User: What is the target, and what is its binding site like?

Advisor: It is the regulatory protein RecX from Bacteroidales, or possibly one domain of it. The site is mostly helical and rich in lysine and arginine, with aromatic side chains among them.

User: The target sequence is: MDAKKALNIVAGQCSKKEYCSFDVLKKLQRWELEEKDIAAVMEFLVKNHFLDDARFAEAYARDKHRFNRWGKLKIMQMLRQKRVPERLIEQALSALPDEENDTTCLALLKQKNRGLKEEDPYKRKAKLFRFALSRGFDYETISRCIDQLQD

The starting design, a 90-residue minibinder, is: GSGEIEPIEKEYAIKQLKKMLKIIRKLIKNGSDDDALALAQSPEWYEVIDFVDDISDGKFSIENEAGANPDEAKKAEKYLEKMLKRIEAQ

Where do the answers come from?

Advisor: Every structure and binding effect here is a computational prediction, not a measurement. Each design is compared with the parent sequence, the best one so far.

User: Take binder swaps Asp34 to Ala and Ala68 to Gly. Asp34 forms a salt bridge with target Arg130, and Ala68 grazes target Lys112. A help, a hindrance, or neither?

Advisor: Neither, really, by prediction. Ala34 loses the bridge, while Gly68 still grazes Lys112. The bridge seems dispensable here.

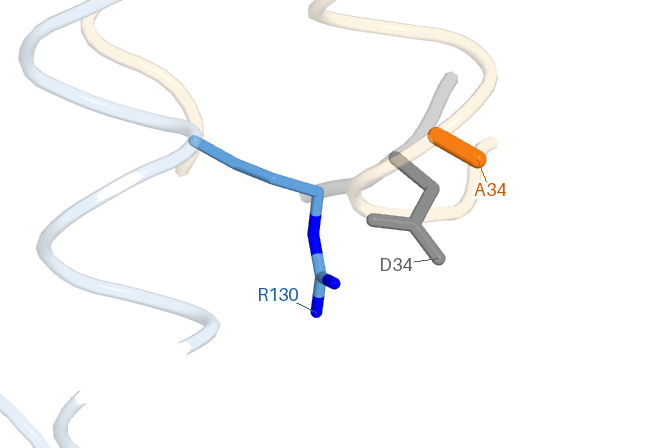
Binder Asp34 to Ala near target Arg130, with the old side chain gray, the new one orange and target residues blue. Each close-up shows one of several predicted models, with close polar atoms joined by dashes; the description keeps to bonds found in a majority of the models.

User: Binder Asp33 pairs with target Lys112, and binder Asn64 brushes target Arg135. Is binding gained or reduced with Asp33 to Glu and Asn64 to Asp?

Advisor: Neither; predicted binding is about unchanged. The longer Glu33 bridges both Lys112 and target Lys127, while Asp64 has no lasting contact. The added charge pairing brings no evident benefit.

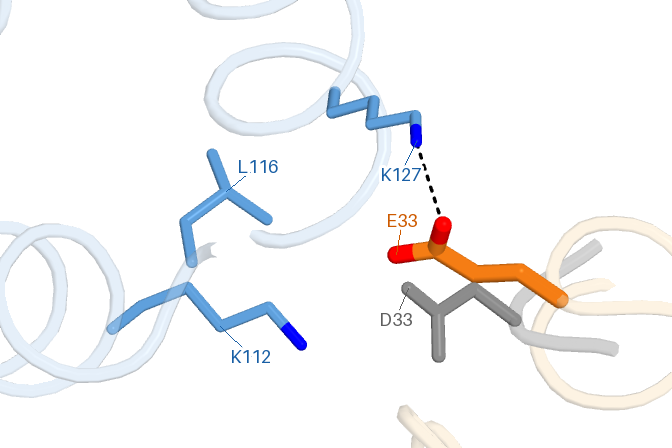
Binder Asp33 to Glu with target Lys112, Leu116 and Lys127.

User: Next are binder Glu6 to Asn, Asp34 to Asn and Asp54 to Ile. On the target, Glu6 rests against Ile9, Asp34 pairs with Arg130, and Asp54 bridges Lys17 and hydrogen-bonds to Tyr19. Up, down, or flat?

Advisor: Flat, as modelled. Those contacts go and the binder shifts, but binder Asp57 takes over Lys17 and binder Ile49 meets target Trp70, which may compensate.

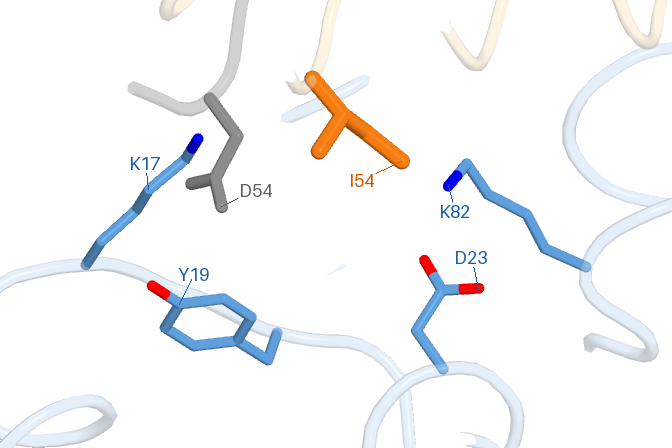
Binder Asp54 to Ile with target Lys17, Tyr19, Asp23 and Lys82.

User: Binder Tyr46 lies against target Lys74, Met78 and Gln81, and binder Glu63 pairs with target Arg135. Will Tyr46 to Phe with Glu63 to Phe bind worse?

Advisor: No, about equally, the prediction says. Phe46 sits against target Gln77 and Met78, while Phe63 makes no stable contact. The ring at 46 probably suffices without its hydroxyl.

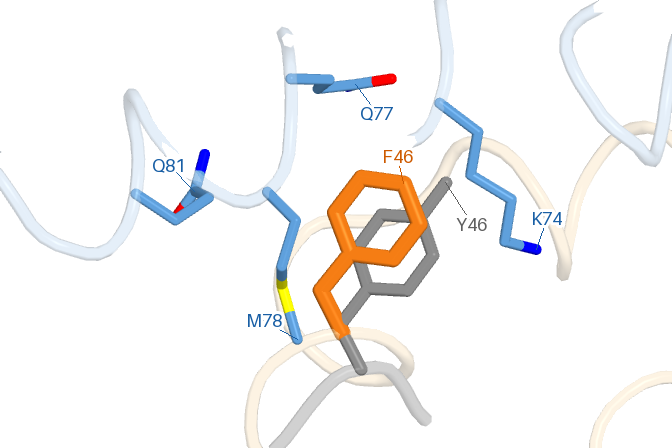
Binder Tyr46 to Phe with target Lys74, Gln77, Met78 and Gln81.

User: Binder Glu9, in the first helix, bridges target Arg30 and hydrogen-bonds to target Trp31. Binder Gln41, in the second, skims target Ser134. What do Glu9 to Phe and Gln41 to Tyr do to affinity?

Advisor: They lower predicted affinity. The binder shifts, and Tyr41 contacts target Lys74, Gln77 and Ser134, with hydrogen bonds to the nearby backbone. Phe9 leans on Trp31 but cannot make either polar bond, a loss that may outweigh those gains.

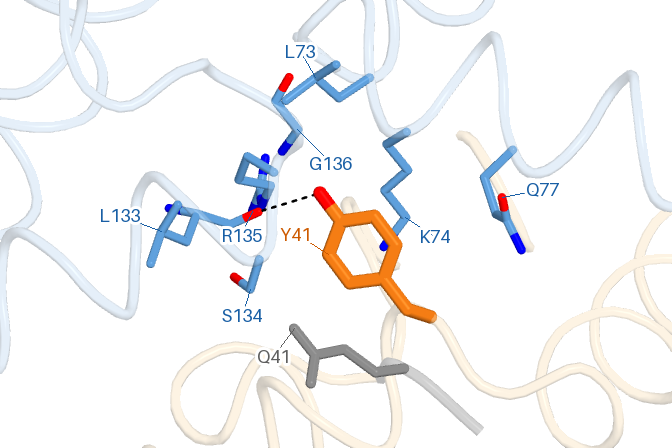
Binder Gln41 to Tyr with target Leu73, Lys74, Gln77 and Leu133 through Gly136.

User: Are binder Ala36 to Val, Leu37 to Tyr and Asn64 to Glu likely to hurt? Ala36 has no regular partner, Leu37 lies against target Arg130 and Phe131, and Asn64 brushes target Arg135.

Advisor: No, the modelled interaction stays about the same. Val36 remains uninvolved, Tyr37 moves to target Ser134, and Glu64 pairs with target Arg69. The exchanges appear to balance.

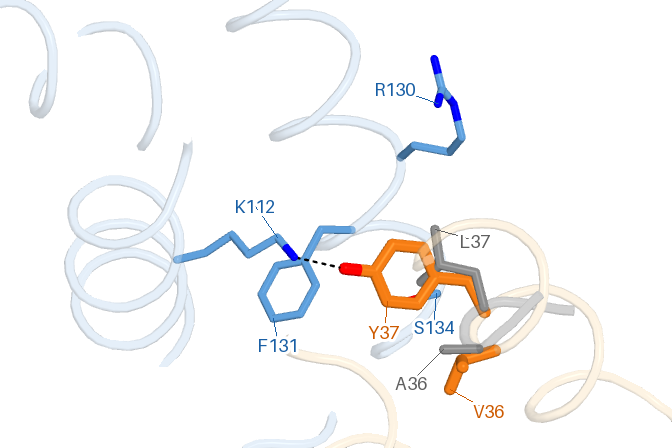
Binder Leu37 to Tyr and Ala36 to Val with target Lys112, Arg130, Phe131 and Ser134.

User: What is the verdict on the binder loop swaps Glu6 to Leu and Gly67 to Ser? Glu6 touches target Ile9, and Gly67 has no consistent partner.

Advisor: Neither help nor hindrance is predicted. Leu6 settles against target Trp31 and Ser67 hydrogen-bonds to target Arg135, apparently adding little. The starting design remains the parent sequence.

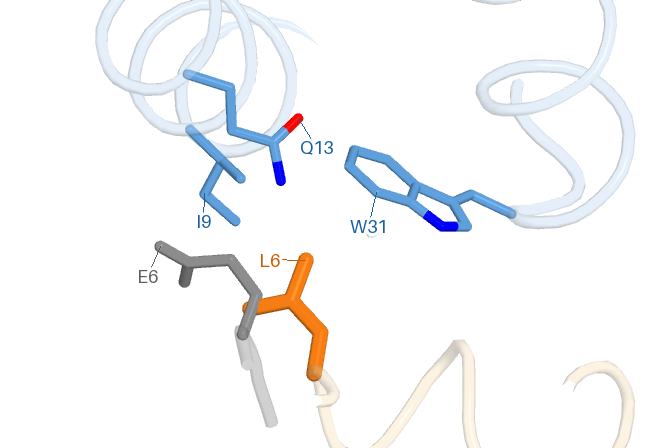
Binder Glu6 to Leu with target Ile9, Gln13 and Trp31.

User: Now binder Glu6 to Ile, Ile8 to Val and Asp50 to Glu. On the target, Glu6 touches Ile9, Ile8 touches Met1 and Trp31, and Asp50, from the third helix, bonds with Tyr60, Lys64 and Lys82. Is binding gained or reduced?

Advisor: Gained, by prediction, and this design becomes the parent sequence. Ile6 nestles among target Met1, Ile9 and Trp31, while Val8 keeps Trp31. Glu50 retains the polar bonds and also lies against Tyr60. The binder shifts, bringing its Tyr46 to target Trp70 and its Glu47 to target Gln81. Better nonpolar cover and a longer acid may both contribute, but neither is isolated.

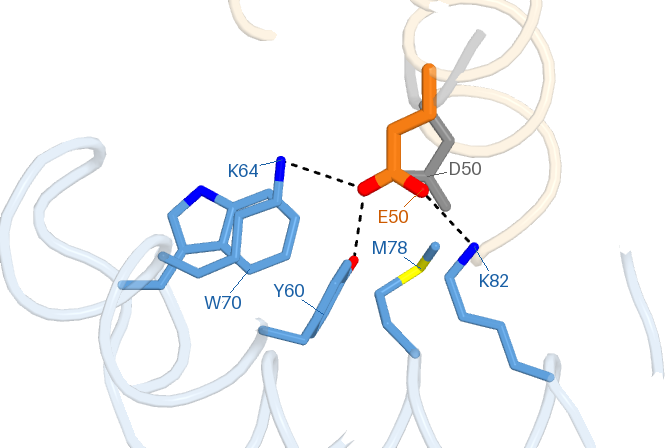
Binder Asp50 to Glu with target Tyr60, Lys64, Trp70, Met78 and Lys82.

User: Consider binder Ala40 to Glu, Glu50 to Met and Phe51 to Lys. Ala40 makes a backbone hydrogen bond to target Lys74, Glu50 holds target Tyr60, Lys64 and Lys82, and Phe51 covers target Arg30. Up, down, or flat?

Advisor: Down, as computed. The binder moves, Glu40 bonds to target Ser134 instead, and Lys51 has no lasting partner. Met50 touches target Gln81 and Lys82 but cannot form salt bridges. Removing an acid from between lysines is a plausible cause, as is uncovering Arg30.

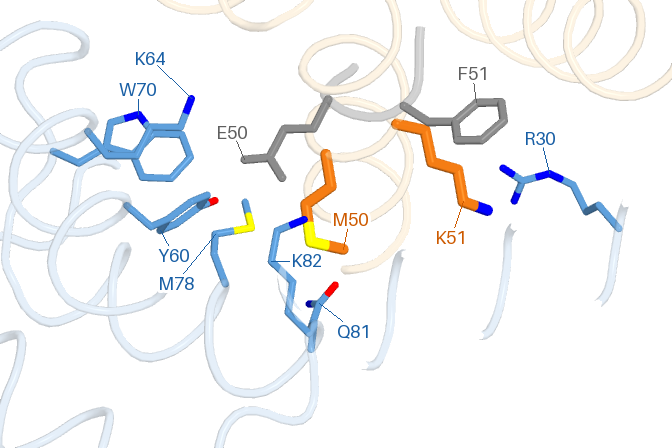
Binder Glu50 to Met and Phe51 to Lys with target residues including Arg30, Tyr60, Lys64 and Lys82.

User: Binder Tyr12 rests on target Arg30, and binder Glu63 now just grazes target Asn68. Will Tyr12 to Arg with Glu63 to Tyr bind worse?

Advisor: Yes, far worse in the prediction. Arg12 puts a positive charge against Arg30, binder Phe51 loses that arginine, and Tyr63 finds no stable partner. Repulsion seems the likelier cause, since Glu63 was making so little contact.

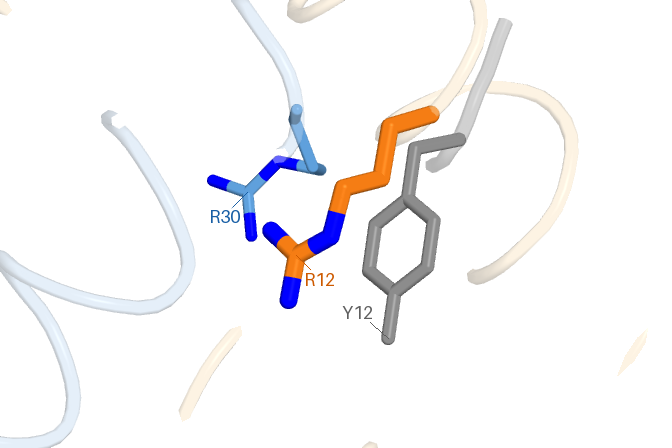
Binder Tyr12 to Arg with target Arg30.

User: What do binder Glu9 to Lys and Ala68 to Leu do to affinity? Glu9 holds target Arg30 and Trp31, while Ala68 skims target Arg130 and Phe131.

Advisor: They lower predicted affinity sharply. No reliable bound arrangement emerges, so new contacts cannot be described. Lysine would probably repel Arg30, though the bulkier Leu68 could also contribute.

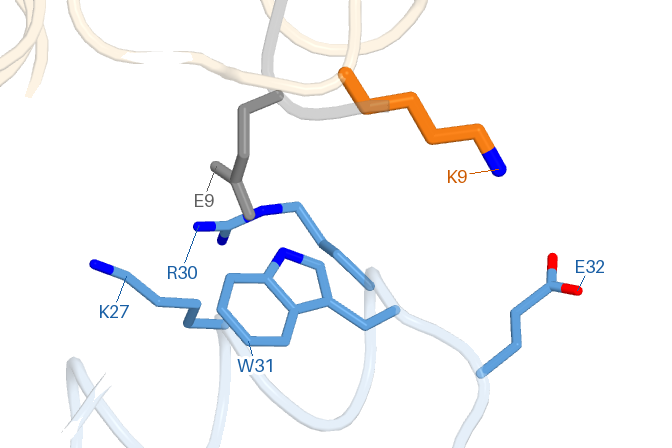
Binder Glu9 to Lys, laid onto the parent's pose, with target Lys27, Arg30, Trp31 and Glu32.

User: Are binder Glu9 to Tyr and Ala40 to Arg likely to hurt? Glu9 has those same partners, and Ala40's backbone bonds to target Lys74.

Advisor: Yes, a large loss is predicted, and the binder's placement is again uncertain. Tyrosine lacks the charge to pair with target Arg30, and Arg40 would bring positive charge near Lys74. Either could be responsible.

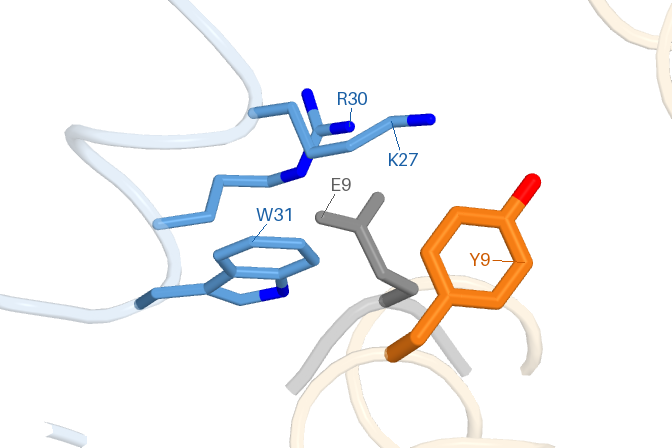
Binder Glu9 to Tyr with target Lys27, Arg30 and Trp31.

User: What is the verdict on binder Ile6 to Glu, Glu9 to Arg and Asp54 to Glu? On the target, Ile6 touches Met1, Ile9 and Trp31, Glu9 holds Arg30 and Trp31, and Asp54 engages Lys17, Lys27 and Tyr19.

Advisor: A major hindrance, as modelled. Glu6 only brushes Trp31, Glu54 only brushes Lys27, and Arg9 sits near the like charge of Lys27. Repulsion and lost contacts probably combine.

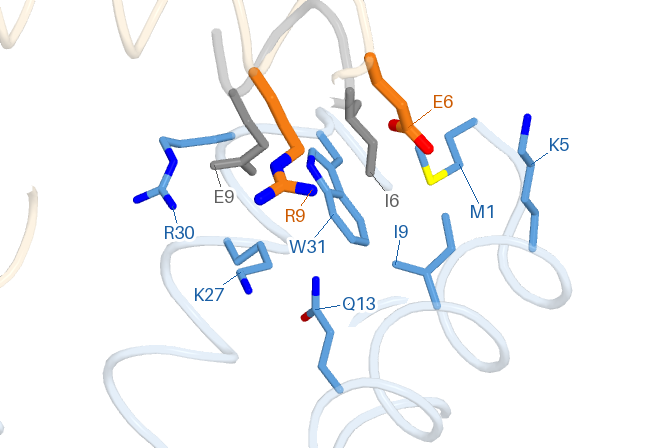
Binder Ile6 to Glu and Glu9 to Arg with target residues including Ile9, Lys27, Arg30 and Trp31.

User: Is binding gained or reduced with binder Glu9 to Phe, Asp33 to Glu and Tyr46 to Met? On the target, Glu9 holds Arg30 and Trp31, Asp33 grazes Arg130, and Tyr46 fits against Trp70, Lys74 and Met78, hydrogen-bonding to Lys74.

Advisor: Greatly reduced, by prediction, with no trustworthy placement. Glu33 was tolerated earlier, so suspicion falls on losing the acid at 9, the ring at 46, or both.

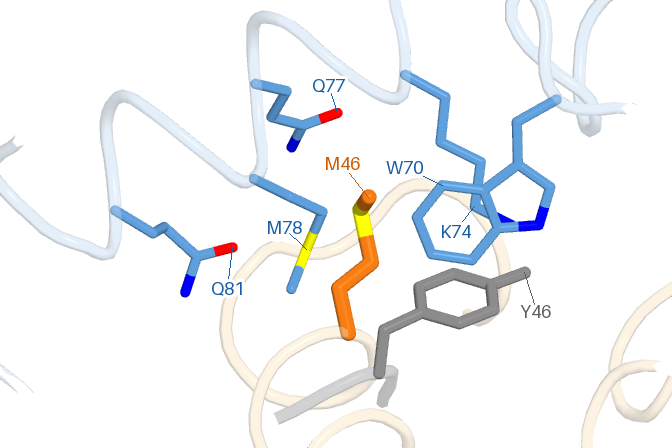
Binder Tyr46 to Met with target Trp70, Lys74, Gln77, Met78 and Gln81.

User: Binder Glu9 bonds with target Arg30 and Trp31, and binder Gln41 has a backbone hydrogen bond with target Gln77. Up, down, or flat after Glu9 to Asp and Gln41 to Met?

Advisor: Up, as predicted, so both swaps enter the parent sequence. The shorter Asp9 keeps the salt bridge and hydrogen bond. Met41 lies against target Leu73, Lys74, Ser134 and Gly136. Its flexible nonpolar chain may suit that patch, though the credit cannot be divided between the swaps.

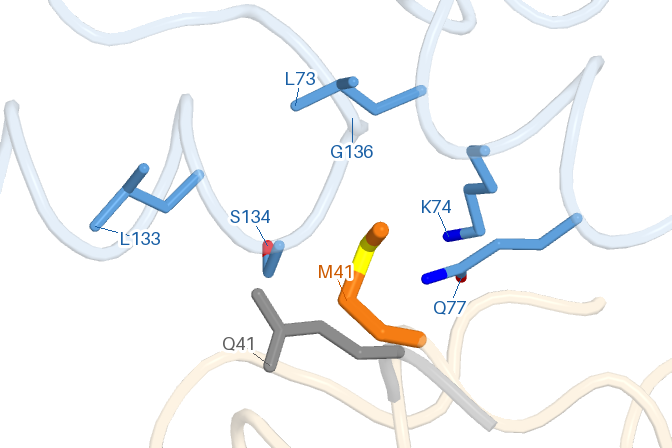
Binder Gln41 to Met with target Leu73, Lys74, Gln77, Leu133, Ser134 and Gly136.

User: Which design is best overall?

Advisor: That last one, which carries Glu6 to Ile, Ile8 to Val, Glu9 to Asp, Gln41 to Met and Asp50 to Glu. It is predicted to bind far better than the start, with a confidently modelled interface.

Its sequence is: GSGEIIPVDKEYAIKQLKKMLKIIRKLIKNGSDDDALALAMSPEWYEVIEFVDDISDGKFSIENEAGANPDEAKKAEKYLEKMLKRIEAQ

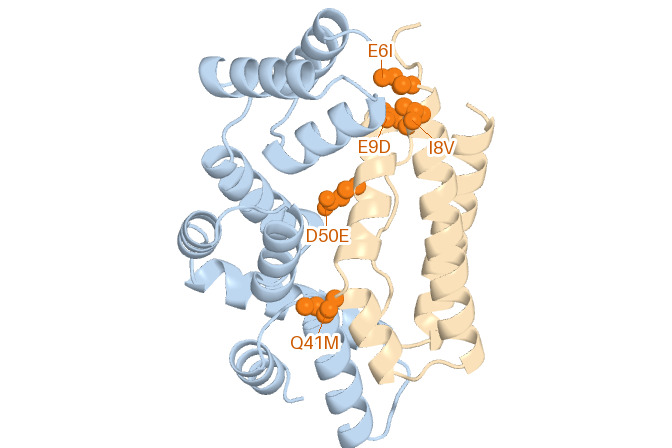
The final complex, with the target pale blue, the binder pale orange and side chains that differ from the start as orange spheres.

User: What does this target want from a binder?

Advisor: The predictions favor acids facing its basic residues, with nonpolar contacts alongside. The clearest case is Asp or Glu at binder position 9, against target Arg30 and Trp31. Every design with an aromatic or basic residue there fares worse, although each carries other swaps.

Around that acid, they favor binder Ile6 and Val8 on target Trp31, and binder Tyr12 and Phe51 on target Arg30. Elsewhere they favor binder Glu50 among target Tyr60, Lys64 and Lys82, an aromatic ring at binder 46 by target Met78, and binder Met41 by target Leu73 and Ser134. Binder positions 33, 34, 63 and 64 look more forgiving, and the role of binder Asp54 is unsettled.

They argue against placing positive charge near target Lys27 and Arg30, and against giving up the acids at binder positions 9 and 50, even in exchange for new contacts elsewhere.